# Editing a nanobody against an Acb2/Tad1 hairpin domain-containing protein

A helical surface that mixes charged and nonpolar side chains poses a chemical problem: a binder has to cover the greasy parts without stripping water from charges it cannot pair. The site on this target, an Acb2/Tad1 hairpin domain-containing protein, was such a surface. All structures and binding outcomes here were computed, and none was measured experimentally.

Target sequence: MAHVYEGKPDARQLDTPAPTSRFRPRYRALTDEEKALHDTLKGKAEELEKLFEQVKDGRYKSLAFTSLEQSIMWIVKELTS

Starting nanobody: QVQLVESGGGSVQAGGSLRLSCAASGQTLKPYTVGWFRQAPGKEREGVAALPGRTGSTYYADSVKGRFTVSLDNAKNTVYLQMNSLKPEDTALYYCAARRGFLFYFFDEKKYDYWGQGTQVTVSA

A model of the two together, with the target as the first chain:
Amino acid sequence: MAHVYEGKPDARQLDTPAPTSRFRPRYRALTDEEKALHDTLKGKAEELEKLFEQVKDGRYKSLAFTSLEQSIMWIVKELTS
Amino acid sequence: QVQLVESGGGSVQAGGSLRLSCAASGQTLKPYTVGWFRQAPGKEREGVAALPGRTGSTYYADSVKGRFTVSLDNAKNTVYLQMNSLKPEDTALYYCAARRGFLFYFFDEKKYDYWGQGTQVTVSA
Repeated sequence: MAHVYEGKPDARQLDTPAPTSRFRPRYRALTDEEKALHDTLKGKAEELEKLFEQVKDGRYKSLAFTSLEQSIMWIVKELTS
Repeated sequence: QVQLVESGGGSVQAGGSLRLSCAASGQTLKPYTVGWFRQAPGKEREGVAALPGRTGSTYYADSVKGRFTVSLDNAKNTVYLQMNSLKPEDTALYYCAARRGFLFYFFDEKKYDYWGQGTQVTVSA
């Protein structure tokens, strides 16, 4: 079963349509370079996650995870737009 | 190394509510993303909700936004799916699943390594 999921955007409602209609592509094919960068980003994020896990639990560690989640969500959104 | 057991399924009339539980043992769910998936008769299994344990962020399929809420109780190592305003089209076998990590692939069932057995939810008109 070929089922592909991309990470969802931030849960905030950032895309409520304005009164003026603007067309935006809902999907596009990525170039080979964009695919490679996307794969590299995923790999580096997973490496950072593993390093974060080595740090003792605490409030700052939780903030670090949330920050990484948001950073990756936005850069991937830009890359694939 | 994580074992998952769902409970809370059953029959309810449209407009009703149910709460599913996914109790985990073997390891804490904190480094895992827990996903809820469902499969209706004759349809492919689809992602419904996901919650990465490290961040507590919640992700929902468009068809359930505003009606379903996923949450994690760290002390009980249990994830819940609160299902409100149920519709007949919500009828399905519901599964919880876990994958290590907190980024990407929230509704990609192929990325989830640990699965519960499923619990049936039936919503009558």

Residues are numbered sequentially along each chain, not by an antibody scheme. Each variant was compared with the baseline, the best design up to that point.

## F104->Y

With F104->Y introduced, predicted affinity fell. In the binder's CDR3 loop, F104 had rested against target K42 and I72, whereas the variant could not be placed reliably. The added hydroxyl may have been costly to bury beside I72. The starting design remained the baseline.

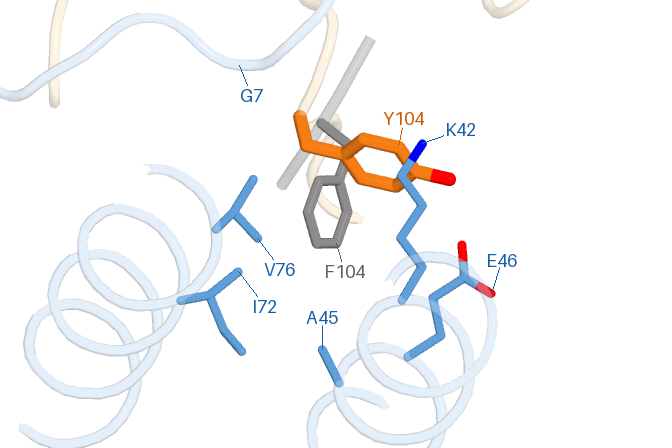
F104->Y overlaid on the baseline pose near target K42 and I72, with the old side chain gray, the new one orange and target residues blue. Dashes in these pictures mark polar contacts in a single prediction; the discussion ignores those that don't recur across predictions.

## P31->G and Y105->F

P31->G with Y105->F was a predicted setback. Binder P31, in CDR1, had grazed target E49 and E53, while Y105 had lain against target K42 and hydrogen-bonded to it. No dependable pose emerged. A looser CDR1 or the missing hydroxyl could have been responsible.

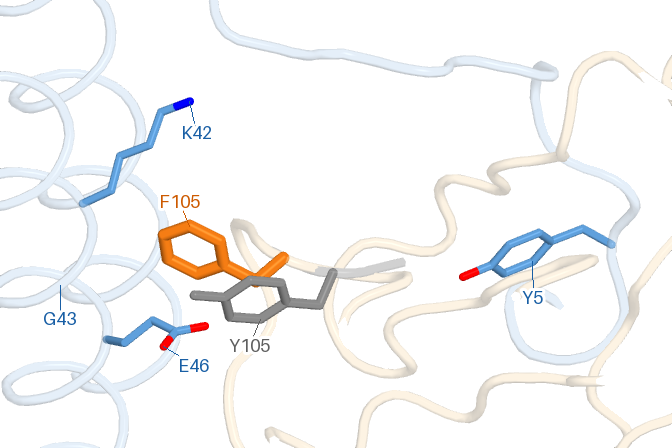
Y105->F beside target Y5, K42 and E46.

## R54->W

With R54->W included, the binder was expected to underperform the baseline. In CDR2, R54 had formed salt bridges with target E53 and D57 and leaned on F65. The variant's placement was uncertain, but tryptophan cannot pair with those acids by charge, a plausible reason for the loss.

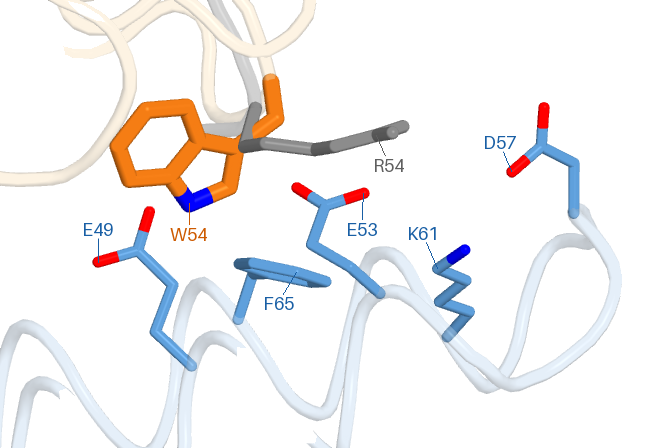
R54->W overlaid on the baseline pose near target E53, D57 and F65.

## Y59->L

The computed verdict on Y59->L was steady binding. Binder Y59 had touched target K8 and hydrogen-bonded to E69; leucine met target R12 instead. The pose shifted and the binder's G101 backbone gained a hydrogen bond to target E49, possibly offsetting the lost one. The edit was not kept.

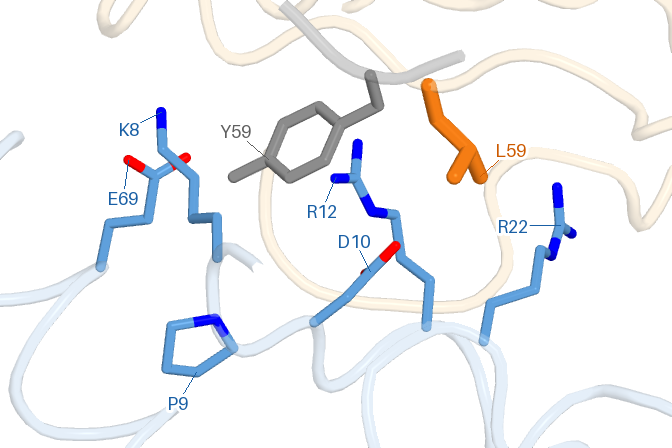
Y59->L with target K8, R12 and E69.

## L103->I and E109->Y

Modelled binding after L103->I and E109->Y was worse than the baseline's. Binder L103 had sat against target E69 and I72, while E109 had no stable partner. Isoleucine, branching nearer the backbone, may have fitted less well, but the pose was unresolved and neither edit was tested alone.

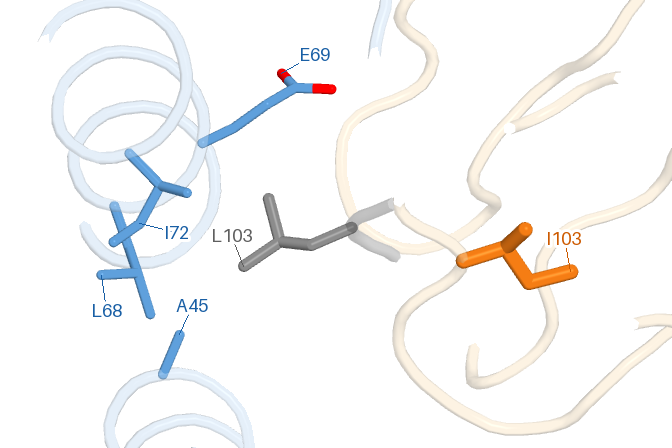
L103->I overlaid on the baseline pose near target E69 and I72.

## Y105->D

With Y105->D introduced, predicted affinity rose. The aspartate formed a salt bridge with target K42 in place of tyrosine's hydrogen bond and packing. The pose shifted, and binder L103 also reached target A45 and L68. Charge pairing and better seating of CDR3 probably both helped. This variant became the baseline.

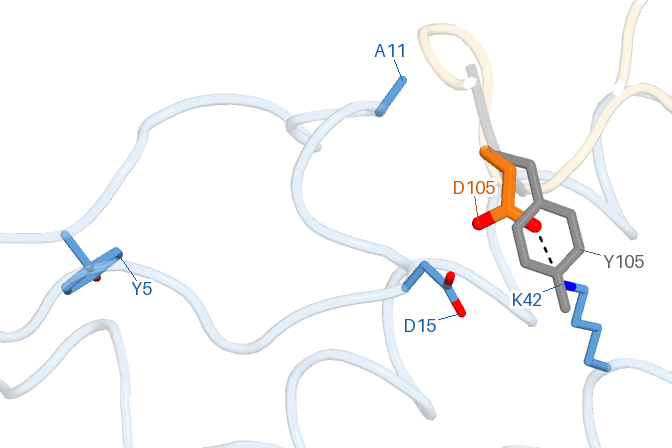
Y105->D with target Y5, D15 and K42.

## D105->G and F107->L

D105->G with F107->L was predicted to be a step back. Glycine gave up the salt bridge to target K42 and only brushed target D15. Binder F107 had lacked a steady contact, and leucine merely skimmed target A11 and R12. The lost charge pair was the likelier cause.

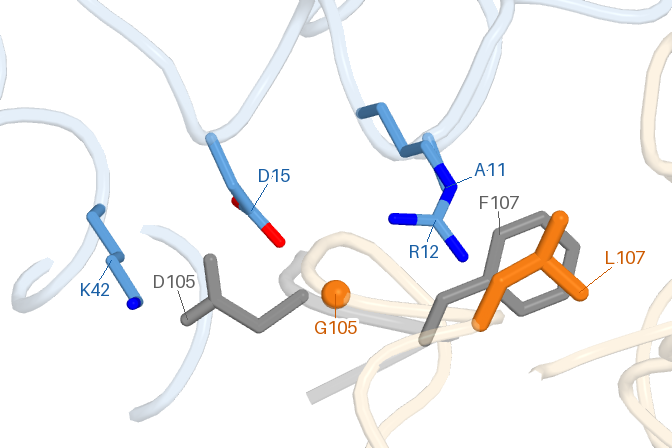
D105->G and F107->L near target A11, R12, D15 and K42.

## Y59->N and G101->D

Carrying Y59->N and G101->D, the binder was expected to fall far short of the baseline. Binder Y59 had hydrogen-bonded to target E69, and the G101 backbone to target E49. The variant found no convincing pose. Since position 59 had tolerated leucine, repulsion between the new aspartate and E49 was the stronger suspect.

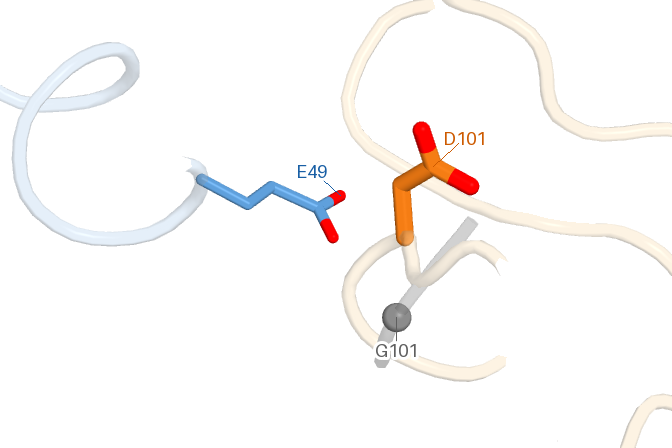
G101->D beside target E49.

## P31->G and F104->Y

The computed verdict on P31->G with F104->Y was much weaker binding. Binder P31 had lightly touched target E53, and F104 had covered target K42 and I72; the new contacts could not be established. The result agreed with that for F104->Y alone, though glycine may have added to the loss.

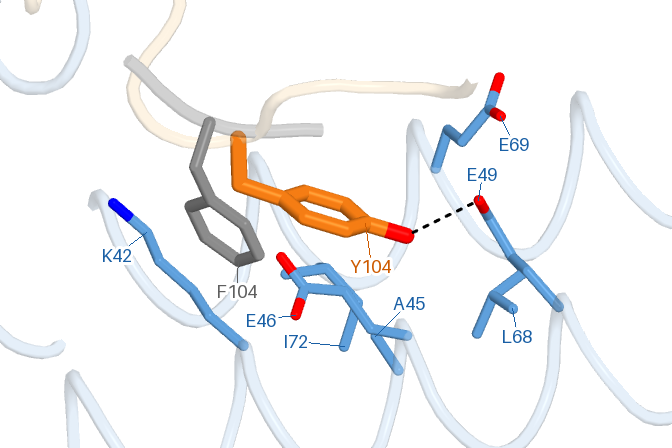
F104->Y among target K42, A45, E46 and I72.

## G101->P

Predicted binding after G101->P was poorer than the baseline's. The backbone of binder G101 had hydrogen-bonded to target E49, and the variant had no trustworthy placement. Proline lacks an amide hydrogen and restricts backbone angles, so it may have broken that bond or distorted CDR3.

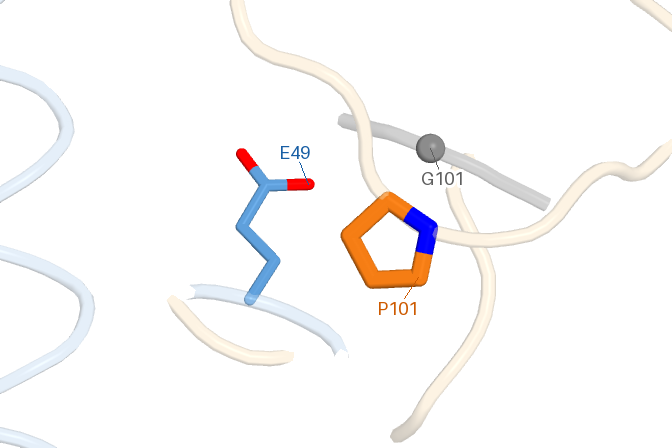
G101->P beside target E49.

## F102->W

With F102->W introduced, modelled affinity fell. Tryptophan met the same target residues as phenylalanine: E49, F65, L68 and E69. However, the pose moved and binder L103 lost target I72, suggesting that the larger ring displaced its neighbour.

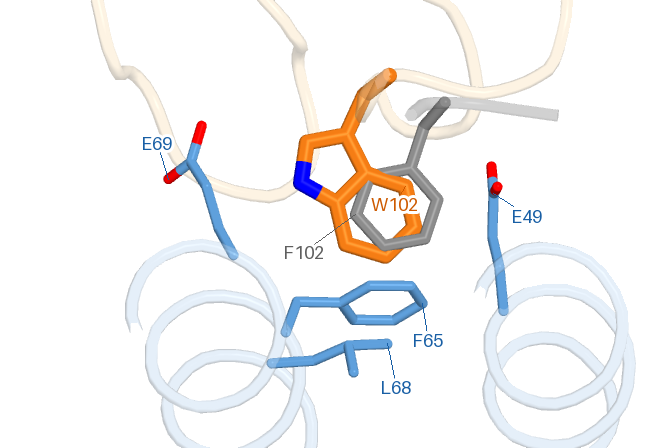
F102->W among target E49, F65, L68 and E69.

## P31->N and K111->P

P31->N with K111->P was a large predicted setback. Binder P31 had only grazed target E53, and binder K111 had sat near the like charge of target K42. Removing that repulsion might have helped, but the variant could not be positioned reliably. The contacts did not explain the loss; altered loop shapes might.

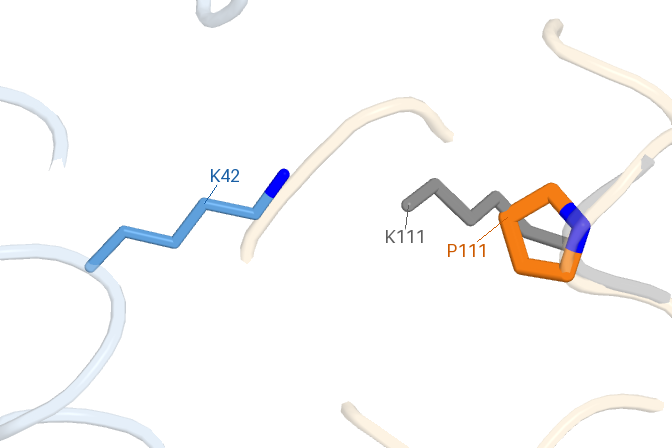
K111->P overlaid on the baseline pose near target K42.

## S57->T and F106->R

With S57->T and F106->R included, the binder was expected to outbind the baseline. Threonine kept serine's hydrogen bond to target E69 and added packing there, plausibly through its methyl group. Binder position 106 had no steady partner before or after.

As the pose shifted, binder F104 gained target H38, while R54 lost its packing against target E53 and F102 lost target L68. Neither edit could be credited alone, and both entered the baseline.

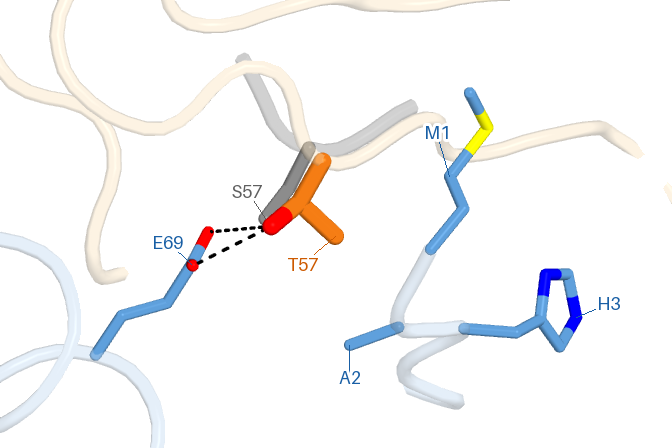
S57->T with target M1, A2, H3 and E69.

## F102->N and F104->Y

The computed verdict on F102->N with F104->Y was sharply worsened binding. Binder N102 kept the backbone hydrogen bond to target E49 but no longer packed against E49, F65 or E69. Binder Y104 retained most of phenylalanine's partners, losing target E46, and L103 left target I72. Both edits added polarity where nonpolar cover probably mattered.

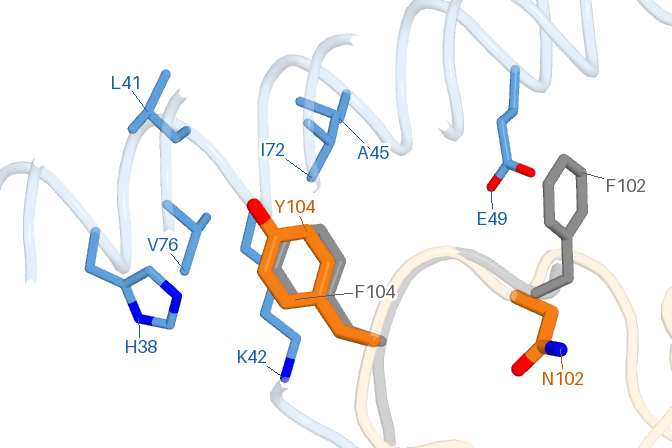
F102->N and F104->Y near target H38, K42, E49 and I72.

## R54->K and T58->I

Modelled binding after R54->K and T58->I was worse than the baseline's. Lysine still touched target F65 but bridged E49 and E53 rather than E53 and D57. Binder position 58 remained without a stable contact. Binder L103 lost target I72 and F104 lost target V76, so the changed charge pairing may have pulled CDR3 out of place.

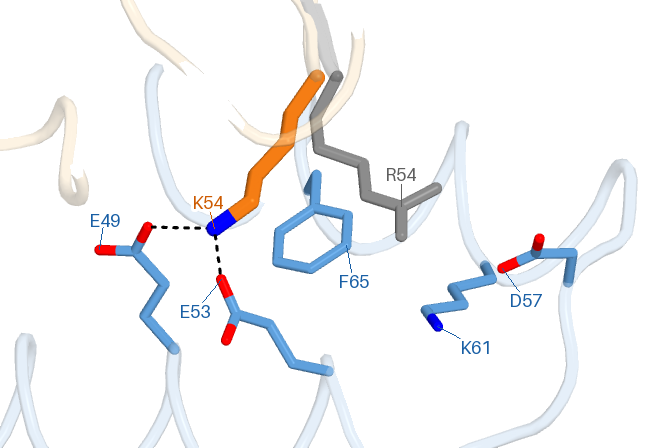
R54->K with target E49, E53, D57 and F65.

## T58->M and F102->M

With T58->M and F102->M introduced, predicted affinity rose greatly. Binder M102 preserved the backbone hydrogen bond to target E49 and the packing against F65 and E69, though not against E49. Position 58 still had no lasting contact, and binder F104 lost target H38.

The contacts did not explain the gain, although flexible methionine may have fitted the shifted pose more easily than a ring. Both edits were carried forward.

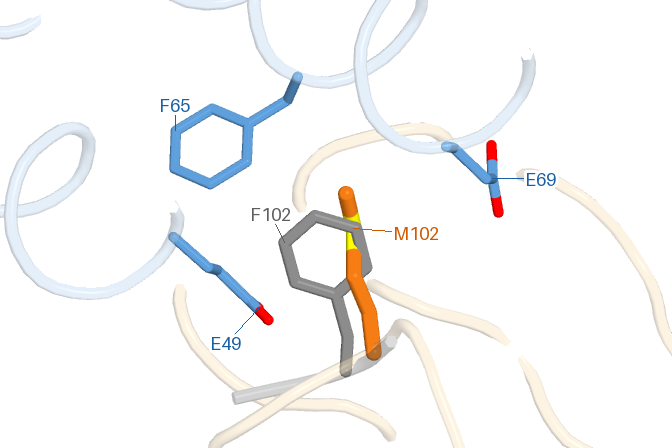
F102->M with target E49, F65 and E69.

## R54->Y and Y59->F

R54->Y with Y59->F was a predicted setback. Binder Y54 lay against target E53, K61 and F65 without arginine's salt bridges, and F59 lost the hydrogen bond to target E69. Binder R100 gained a salt bridge to E53, but M102 lost target E69 and L103 lost target I72. The new bridge apparently did not compensate.

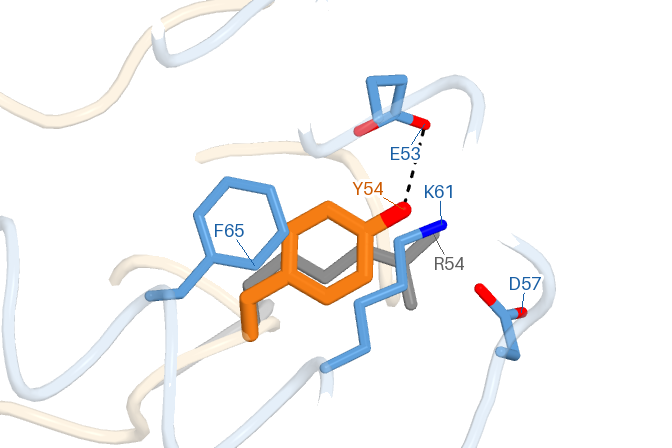
R54->Y with target E53, D57, K61 and F65.

## P52->L and R100->G

Carrying P52->L and R100->G, the binder was expected to trail the baseline by a wide margin. In CDR2, leucine pressed against target E69, which proline had only brushed, while glycine removed R100's faint contact with target E53. These small changes hardly explained the loss; altered loop geometry was one possibility. Neither edit was kept.

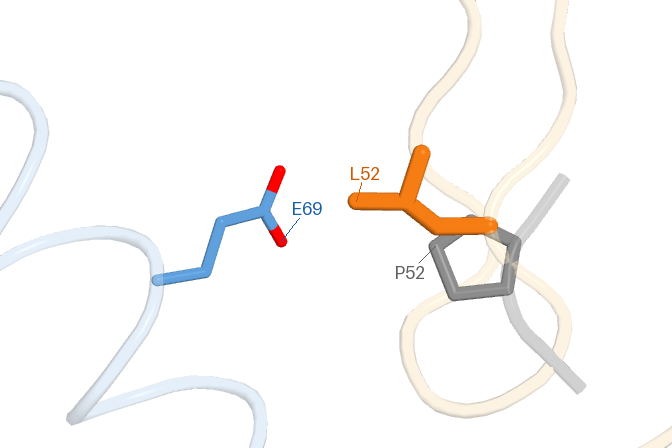
P52->L beside target E69.

## The resulting design

The best design carried S57->T, T58->M, F102->M, Y105->D and F106->R. It was predicted to bind far better than the start, with a confidently modelled interface.

Final sequence: QVQLVESGGGSVQAGGSLRLSCAASGQTLKPYTVGWFRQAPGKEREGVAALPGRTGTMYYADSVKGRFTVSLDNAKNTVYLQMNSLKPEDTALYYCAARRGMLFDRFDEKKYDYWGQGTQVTVSA

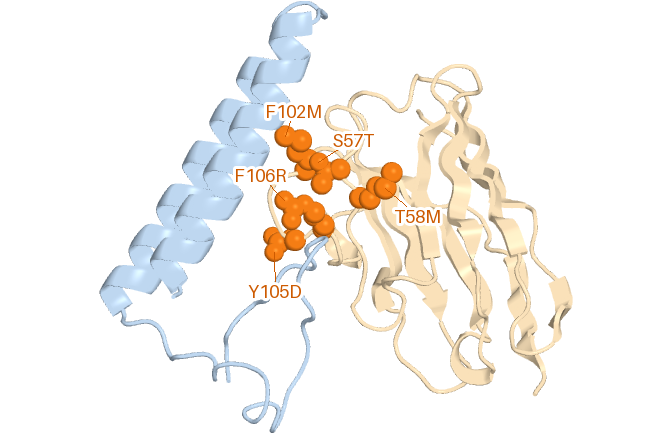
The final complex, with the target pale blue, the binder pale orange and side chains differing from the start as orange spheres.

## What this target wants from a binder

The predictions favored a nonpolar CDR3 stretch: M102 against target F65 and E69, L103 across target A45, L68 and I72, and F104 against target K42, E46 and I72. Complementary charges flanked it, with binder R54 pairing with target E53 and D57, and binder D105 with target K42. The hydroxyl-bearing CDR2 residues T55, T57 and Y59 hydrogen-bonded to target E69, although Y59 appeared replaceable in the starting design. Of the retained edits, only Y105->D was tested alone.

The predictions disfavored tryptophan at binder position 102, tyrosine at 104, proline at 101 and replacing R54. Paired edits also argued, less directly, against a short polar side chain at 102, an acid next to target E49, and removing binder P31 or P52. Several variants predicted to be weaker separated binder L103 from target I72, which marked that contact as one to preserve.